Biochemist: Which surface of the target does the binder cover?

Structural biologist: One face of a helix and the loops beside it, a mix of hydrophobic and polar side chains on a ketosteroid isomerase-related protein from Phaeobacter piscinae. Every structure and outcome here is computed, not measured.

Biochemist: The target sequence is: MQITTHMPAAHTALIGDLYAAVDALNAQAVAGFLTDDVTFRLGNFDAITGRKAVEDANASFFTTIRAMGHTITGIWTSGDAIFCEGEVHYTRKDQSEHKVPFATRLGLRDDKIATYNVYADISGL

The 66-residue starting minibinder is: GVDFTAMTNEEIVDLFVEIRATQSPAAAKREARRLLDEMERQLDADPEAGSRHRFLHKYLRHIMLN

Structure prediction before any mutation:
């Protein structure tokens, strides 16, 4: 995980820690950032509700790739909403590479993620 | 035939990776559609397997058929 912007944004440490867990392909660690009733959406897939269901979905997705790395180029906050954008670099199981732009909108409650929307087109993976 | 309910997520992924690696794009898409339709039938008939593999099935349908 890499943050290449210098912005005095609230929650930069949270974003860094979250994407370190994501890039480690550690679904259990990612789930630790979530509320019990979290809603999660990746691209055009149906929303998933509940920490355990989101952990299981992330774990299954992580089995489809060899590695990923996020480069975060912007972070913005407004109240309990965090928006970040950048590029994600995937390594496929056959070791070929794939890069796509991404944006993520997080909604916080009690310093945990209650809304987790990832806007990325992963259809090319 | 393939029994998806007896497989791990990783085993299922490896099956589709092999199809993509060894067949032409058109042939891989046809074989993937056949297997994904069969997987859907198996997951609909087995709630435990459905809870384990449903997201992966939707994901693979998205990337293999588009």
């Amino acid at each position: 995980m890499q943050i290449t912007t210098h912005m005095p944004a609230a929650h930069t440490a949270l974003i860094g820690d979250l994407y370190a867990a994501v890039d480690a392909l550690n679904a259990q660690a990612v789930a630790g950032f979530l509320t019990d009733d979290v809603t999660f959406r990746l691209g055009n897939f149906d929303a998933i509700t509940g920490r355990k269901a989101v952990e299981d979905a992330n774990a299954s997705f992580f089995t489809t790739i060899r590695a990923m790395g996020h480069t975060i180029t912007g972070i913005w906050t407004s109240g309990d909403a965090i928006f970040c954008e950048g590029e994600v670099h995937y390594t496929r199981k056959d070791q070929s590479e794939h890069k796509v732009p991404f944006a993520t909108r997080l909604g916080l409650r009690d310093d945990k993620i209650a809304t987790y929307n990832v806007y990325a087109d992963i259809s090319g993976l | 035939g393939v029994d998806f309910t007896a497989m791990t997520n990783e085993e299922i992924v490896d099956l589709f990776v092999e199809i993509r690696a060894t067949q032409s794009p058109a042939a891989a898409k046809r074989e993937a559609r056949r297997l994904l339709d069969e997987m859907e039938r198996q997951l609909d008939a087995d709630p435990e397997a459905g809870s384990r593999h449903r997201f992966l099935h939707k994901y693979l349908r998205h990337i293999m058929l588009n």

Each trial is compared with the best design so far, the reference. First comes Leu56Asn, where the binder's third helix grazes target Ser60 and Thr64. What happens?

Structural biologist: Predicted affinity decreases sharply, and the binder has no reliable placement. Since leucine hardly meets the target, it may instead support the binder's fold, a role that suits polar asparagine poorly.

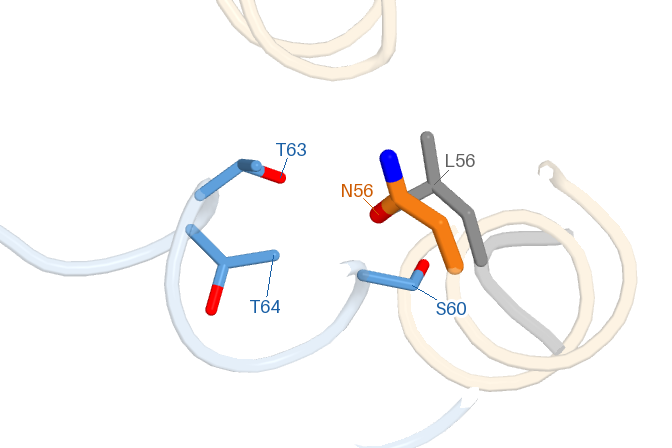
Leu56Asn near target Ser60, Thr63 and Thr64, with the old side chain gray, the new one orange and target residues blue. Only one of the repeated predictions is pictured each time, with dashes for its possible hydrogen bonds; a bond that most other predictions lack is treated as absent in the text.

Biochemist: And Asp14Glu with Phe55Leu? Asp14, in the first helix, brushes target Lys93; Phe55, in the third, lies against target Phe45, Ile48, Ala57 and Phe61.

Structural biologist: The modelled interface improves greatly, making this the reference. Glu14 has no stable contact, and Leu55 keeps only Ala57. Binder Tyr59 trades target Thr64 and Ile122 for Ser60, while binder His62 gains Ile122 and binder Ile63 gains Thr64. The helix may settle differently, but neither mutation can be credited alone.

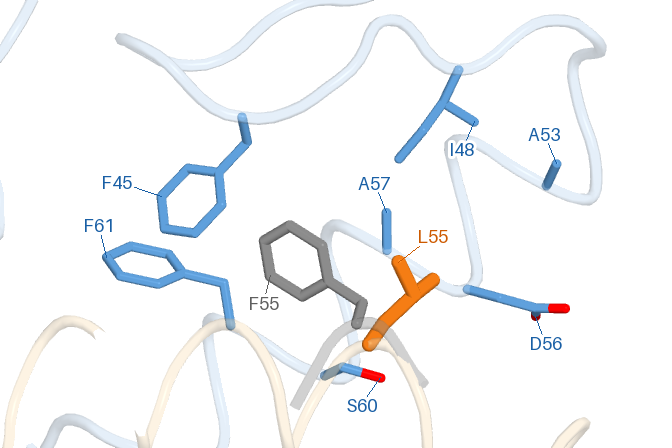
Phe55Leu with target Phe45, Ile48, Ala57 and Phe61.

Biochemist: What about Leu55Pro, at that contact with target Ala57?

Structural biologist: Predicted affinity is essentially unchanged, so leucine stays. Proline keeps Ala57, while binder Ile63 loses target Thr64. Proline often disrupts helices, and the contacts don't explain this tolerance.

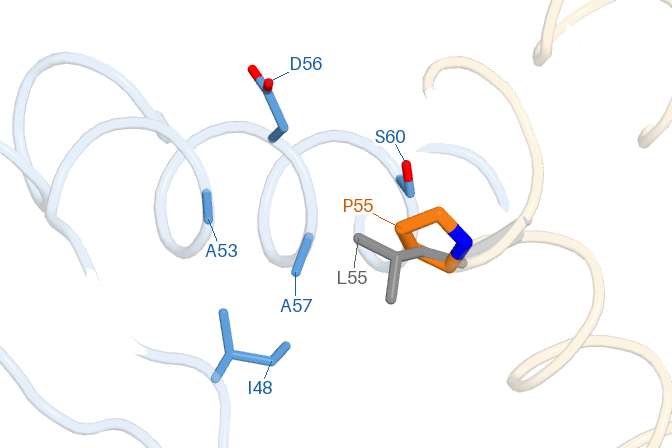
Leu55Pro beside target Asp56 and Ala57.

Biochemist: And Leu56Val, where leucine skims target Ser60, Thr63 and Thr64?

Structural biologist: It scores below the reference. The same light contacts remain, so shorter, branched valine probably supports the helix less well.

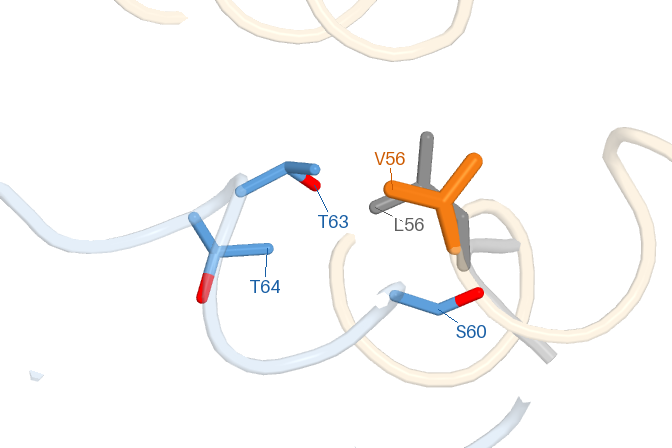
Leu56Val near target Ser60, Thr63 and Thr64.

Biochemist: Glu10Tyr and Val17Tyr change first-helix residues resting on target Thr63 and Lys93, respectively. How do they fare?

Structural biologist: The pair is predicted to weaken binding greatly. Both contacts persist, and Tyr17 adds a hydrogen bond to the target's Thr64 backbone. The rings may be too bulky, though the contacts don't show it.

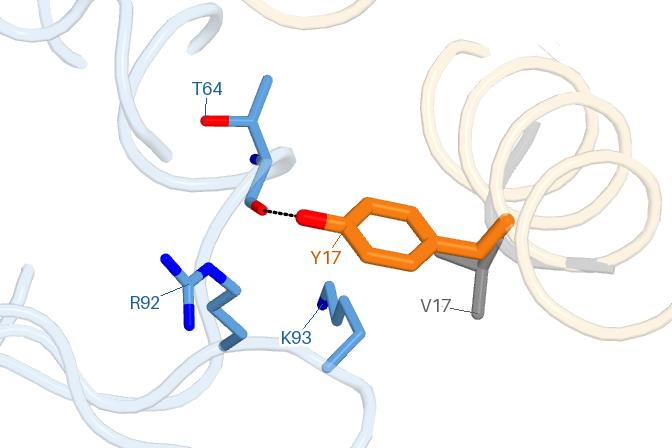
Val17Tyr with target Thr64, Arg92 and Lys93.

Biochemist: What of Val17Met with Lys58Arg? Val17 meets target Lys93, and Lys58 just reaches target Phe45 and Asp46.

Structural biologist: The modelled interface deteriorates badly. The contacts stay the same, leaving the loss unexplained.

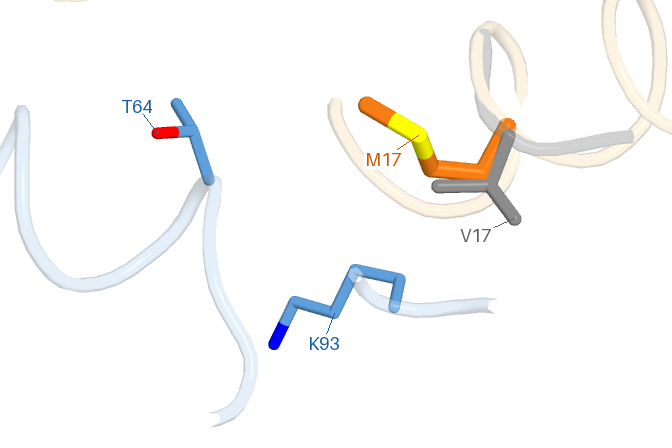
Val17Met near target Thr64 and Lys93.

Biochemist: And Val13Leu with Ile63Glu? Val13 sits against target Thr63, Thr64 and Lys93, and Ile63 against target Thr64 and Leu125.

Structural biologist: Predicted affinity decreases steeply, with no dependable pose. Burying a charge beside Leu125 could be costly, but leucine might also crowd position 13.

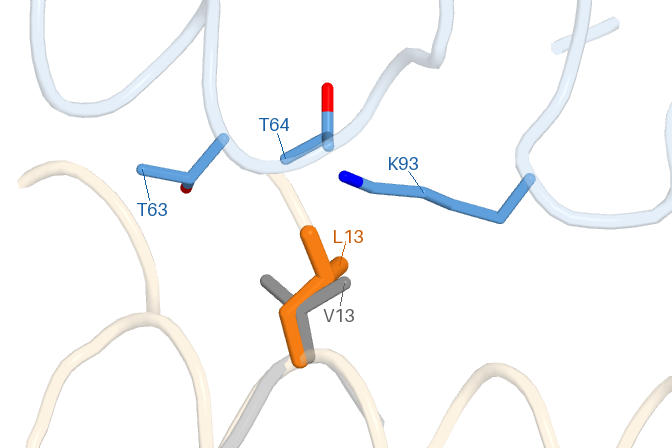
Val13Leu, overlaid on the reference pose, with target Thr63, Thr64 and Lys93.

Biochemist: Tyr59Lys replaces a ring touching target Phe45, Ser60 and Phe61. What follows?

Structural biologist: It scores far below the reference and cannot be placed confidently. A flexible, charged chain is probably a poor partner for two phenylalanines.

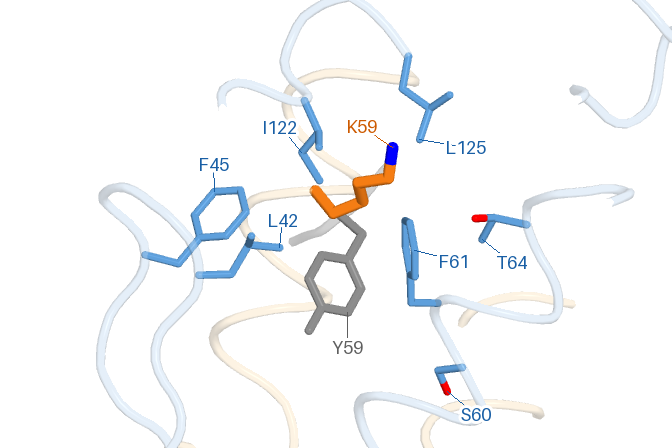
Tyr59Lys among target Phe45, Ser60 and Phe61.

Biochemist: How about His62Ala? The histidine contacts target Phe45, Ile122 and Ser123.

Structural biologist: That is predicted to boost binding, and it joins the reference. Alanine keeps only Phe45, while binder Ile63 gains Ile122. A small, helix-favoring residue may let its neighbor fit closer.

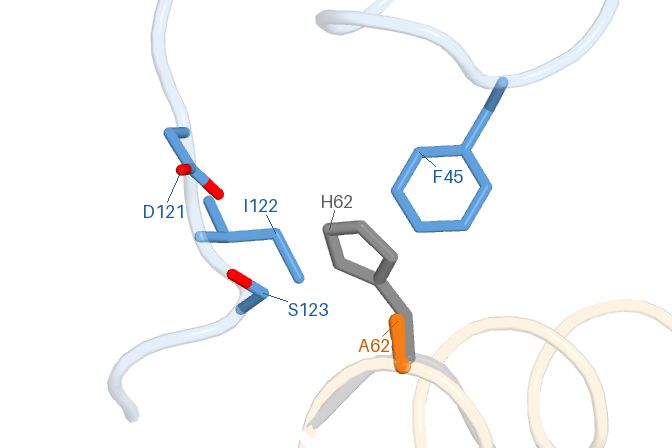
His62Ala with target Phe45, Ile122 and Ser123.

Biochemist: And the reversal Glu14Asp, where glutamate grazes target Lys93?

Structural biologist: It scores level with the reference, so glutamate stays. Aspartate makes no lasting contact. This suggests that Phe55Leu drove the earlier paired gain.

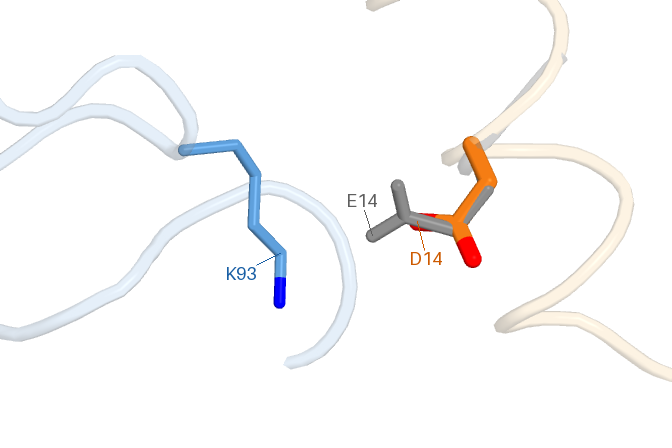
Glu14Asp near target Lys93.

Biochemist: Tyr59Phe removes the hydroxyl from the ring against target Phe45, Ser60 and Phe61. The result?

Structural biologist: Predicted affinity decreases. All three contacts survive, and binder Asn66 gains a hydrogen bond to target Ser123. The hydroxyl seems useful, but the contacts don't reveal why.

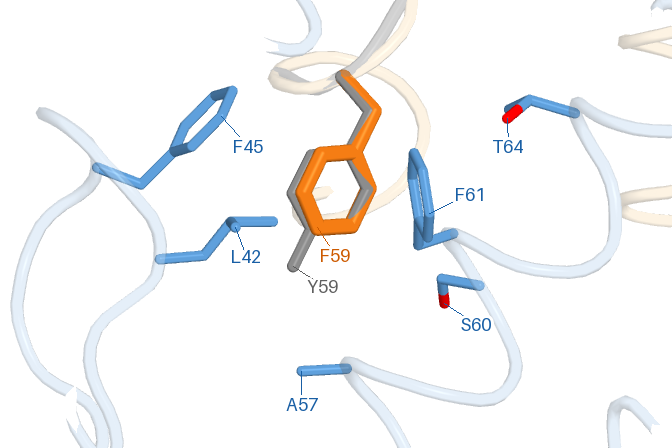
Tyr59Phe beside target Phe45, Ser60 and Phe61.

Biochemist: What about Leu60Thr, where leucine lightly touches target Thr64?

Structural biologist: It is predicted to diminish binding. Threonine holds no consistent target contact and may stabilize the helix less well.

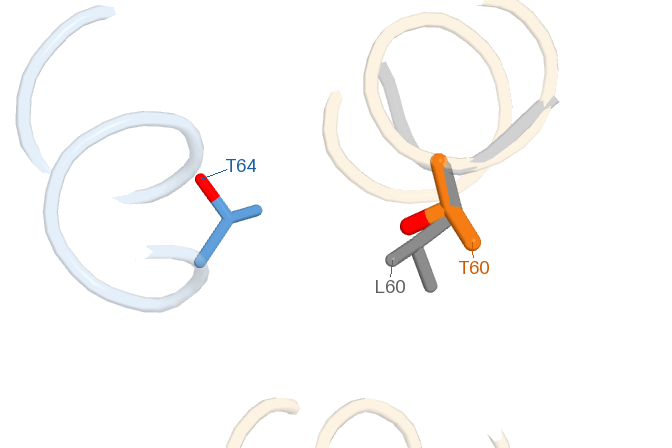
Leu60Thr near target Thr64.

Biochemist: And Tyr59His, again facing target Phe45, Ser60 and Phe61?

Structural biologist: The modelled interface deteriorates severely. Histidine keeps those partners and hydrogen-bonds to Ser60 and the Phe61 backbone; the binder's Leu56 backbone also bonds to Ser60. However, binder Ile63 loses target Ile122, and binder Asn66 loses its bond to the target's Ser123 backbone. The smaller, more polar ring may shift the helix's end away from that loop.

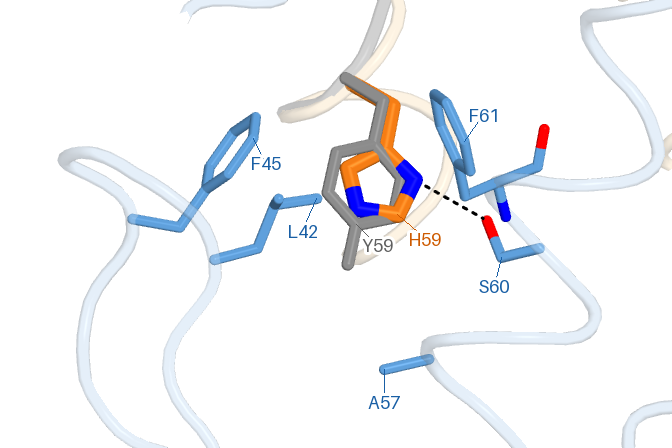
Tyr59His with target Phe45, Ser60 and Phe61.

Biochemist: Binder Ile63 now nestles against target Thr64, Ile122 and Leu125. What does Ile63Met do?

Structural biologist: Predicted affinity holds about steady, and isoleucine stays. Methionine keeps those contacts and adds target Phe61, so either hydrophobic chain appears adequate.

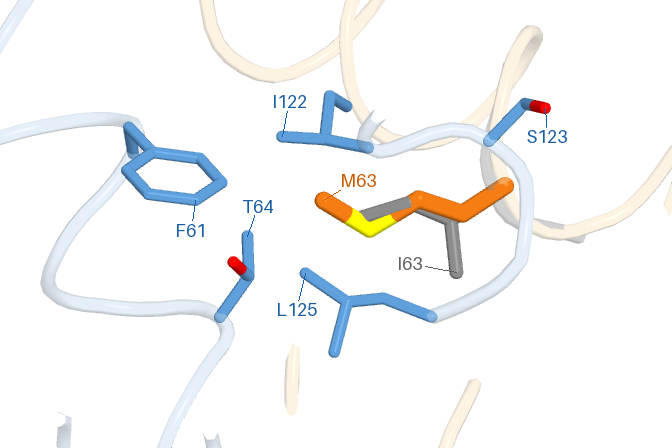
Ile63Met among target Phe61, Thr64, Ile122 and Leu125.

Biochemist: And Leu55Tyr, where leucine rests only on target Ala57?

Structural biologist: It is predicted to strengthen binding and becomes the reference. Tyrosine spans target Ile48, Asp56 and Ala57, probably covering surface that leucine cannot reach.

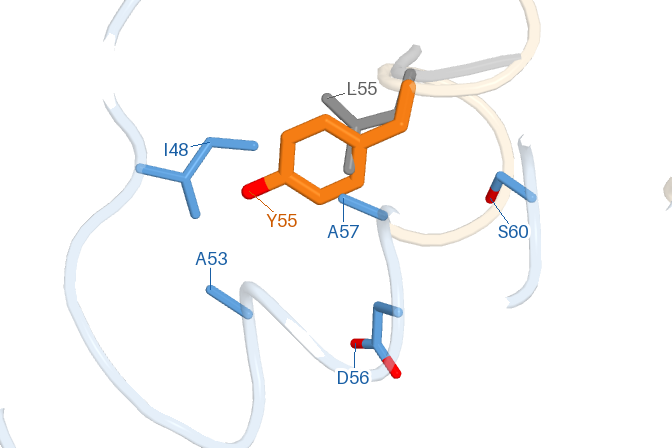
Leu55Tyr with target Ile48, Asp56 and Ala57.

Biochemist: How about Glu10Trp with Val13Lys? Both original residues touch target Thr63, and Val13 also meets target Thr64 and Lys93.

Structural biologist: The pair scores far below the reference, without a trustworthy pose. Lysine may be repelled by Lys93, or tryptophan may not fit.

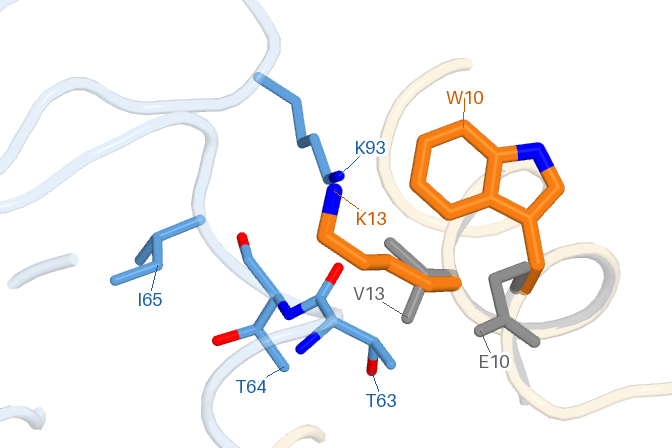
Glu10Trp and Val13Lys, overlaid on the reference pose, with target Thr63, Thr64 and Lys93.

Biochemist: And Glu14Ile with Tyr55Arg? Glu14 has no regular partner, while Tyr55 covers target Ile48, Asp56 and Ala57.

Structural biologist: Predicted affinity decreases greatly, and the placement becomes uncertain. Arginine may suit that partly hydrophobic patch poorly, though isoleucine could share the blame.

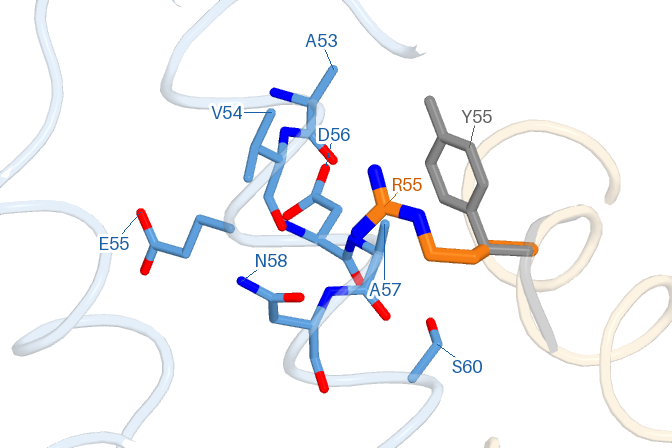
Tyr55Arg, overlaid on the reference pose, with target Asp56 and Ala57.

Biochemist: What of Glu10Leu with Glu14Gln? Of these glutamates, only Glu10 consistently touches the target, at Thr63.

Structural biologist: Together they are predicted to weaken binding drastically, and no clear pose emerges. Losing two negative charges might reduce attraction to target Arg92 and Lys93, but the contacts don't establish that.

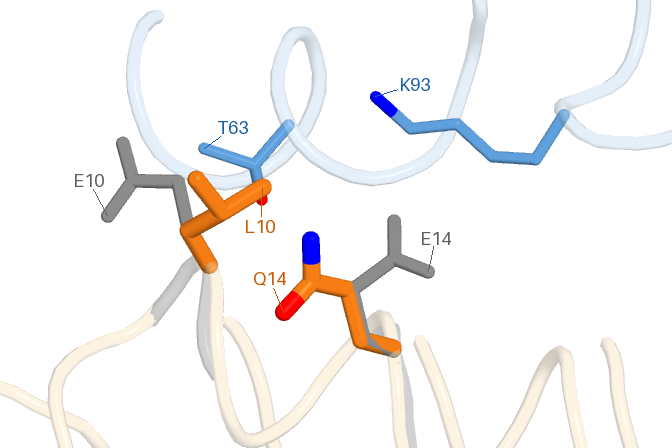
Glu10Leu and Glu14Gln, overlaid on the reference pose, with target Thr63 and Lys93.

Biochemist: Which design is best overall?

Structural biologist: The one carrying Asp14Glu, Phe55Tyr and His62Ala, which scores far above the start and has a confidently modelled interface: GVDFTAMTNEEIVELFVEIRATQSPAAAKREARRLLDEMERQLDADPEAGSRHRYLHKYLRAIMLN

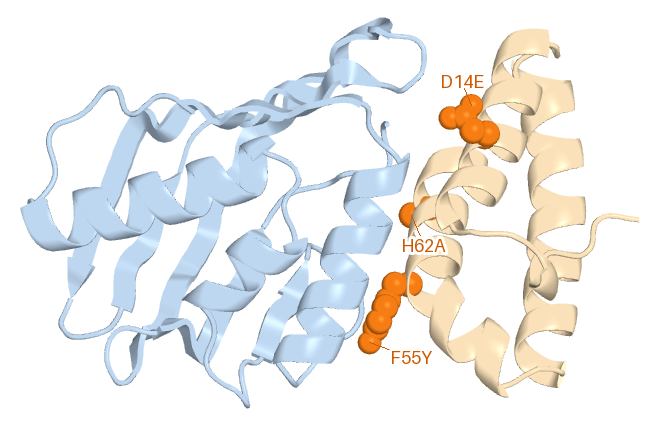
The final complex, with the target pale blue, the binder pale orange and side chains that differ from the start as orange spheres.

Biochemist: So what does this target want from a binder?

Structural biologist: On the binder's third helix, the predictions favor tyrosine at 55 over target Ile48 and Ala57, tyrosine at 59 against target Phe45 and Phe61, small alanine at 62, and hydrophobic isoleucine or methionine at 63 beside target Ile122 and Leu125. They also favor keeping binder Leu56 and Leu60, despite their scant contact.

On the first helix, they favor Glu10 and compact valines at 13 and 17, facing target Thr63, Thr64 and Lys93, although those binder positions change only in paired mutations. Either acidic residue serves at 14.

They disfavor replacing binder Tyr59, even with a ring that makes more hydrogen bonds, and putting polar residues at 56 or 60. Less certainly, they argue against charge at 55 or 63 and extra bulk along the first helix.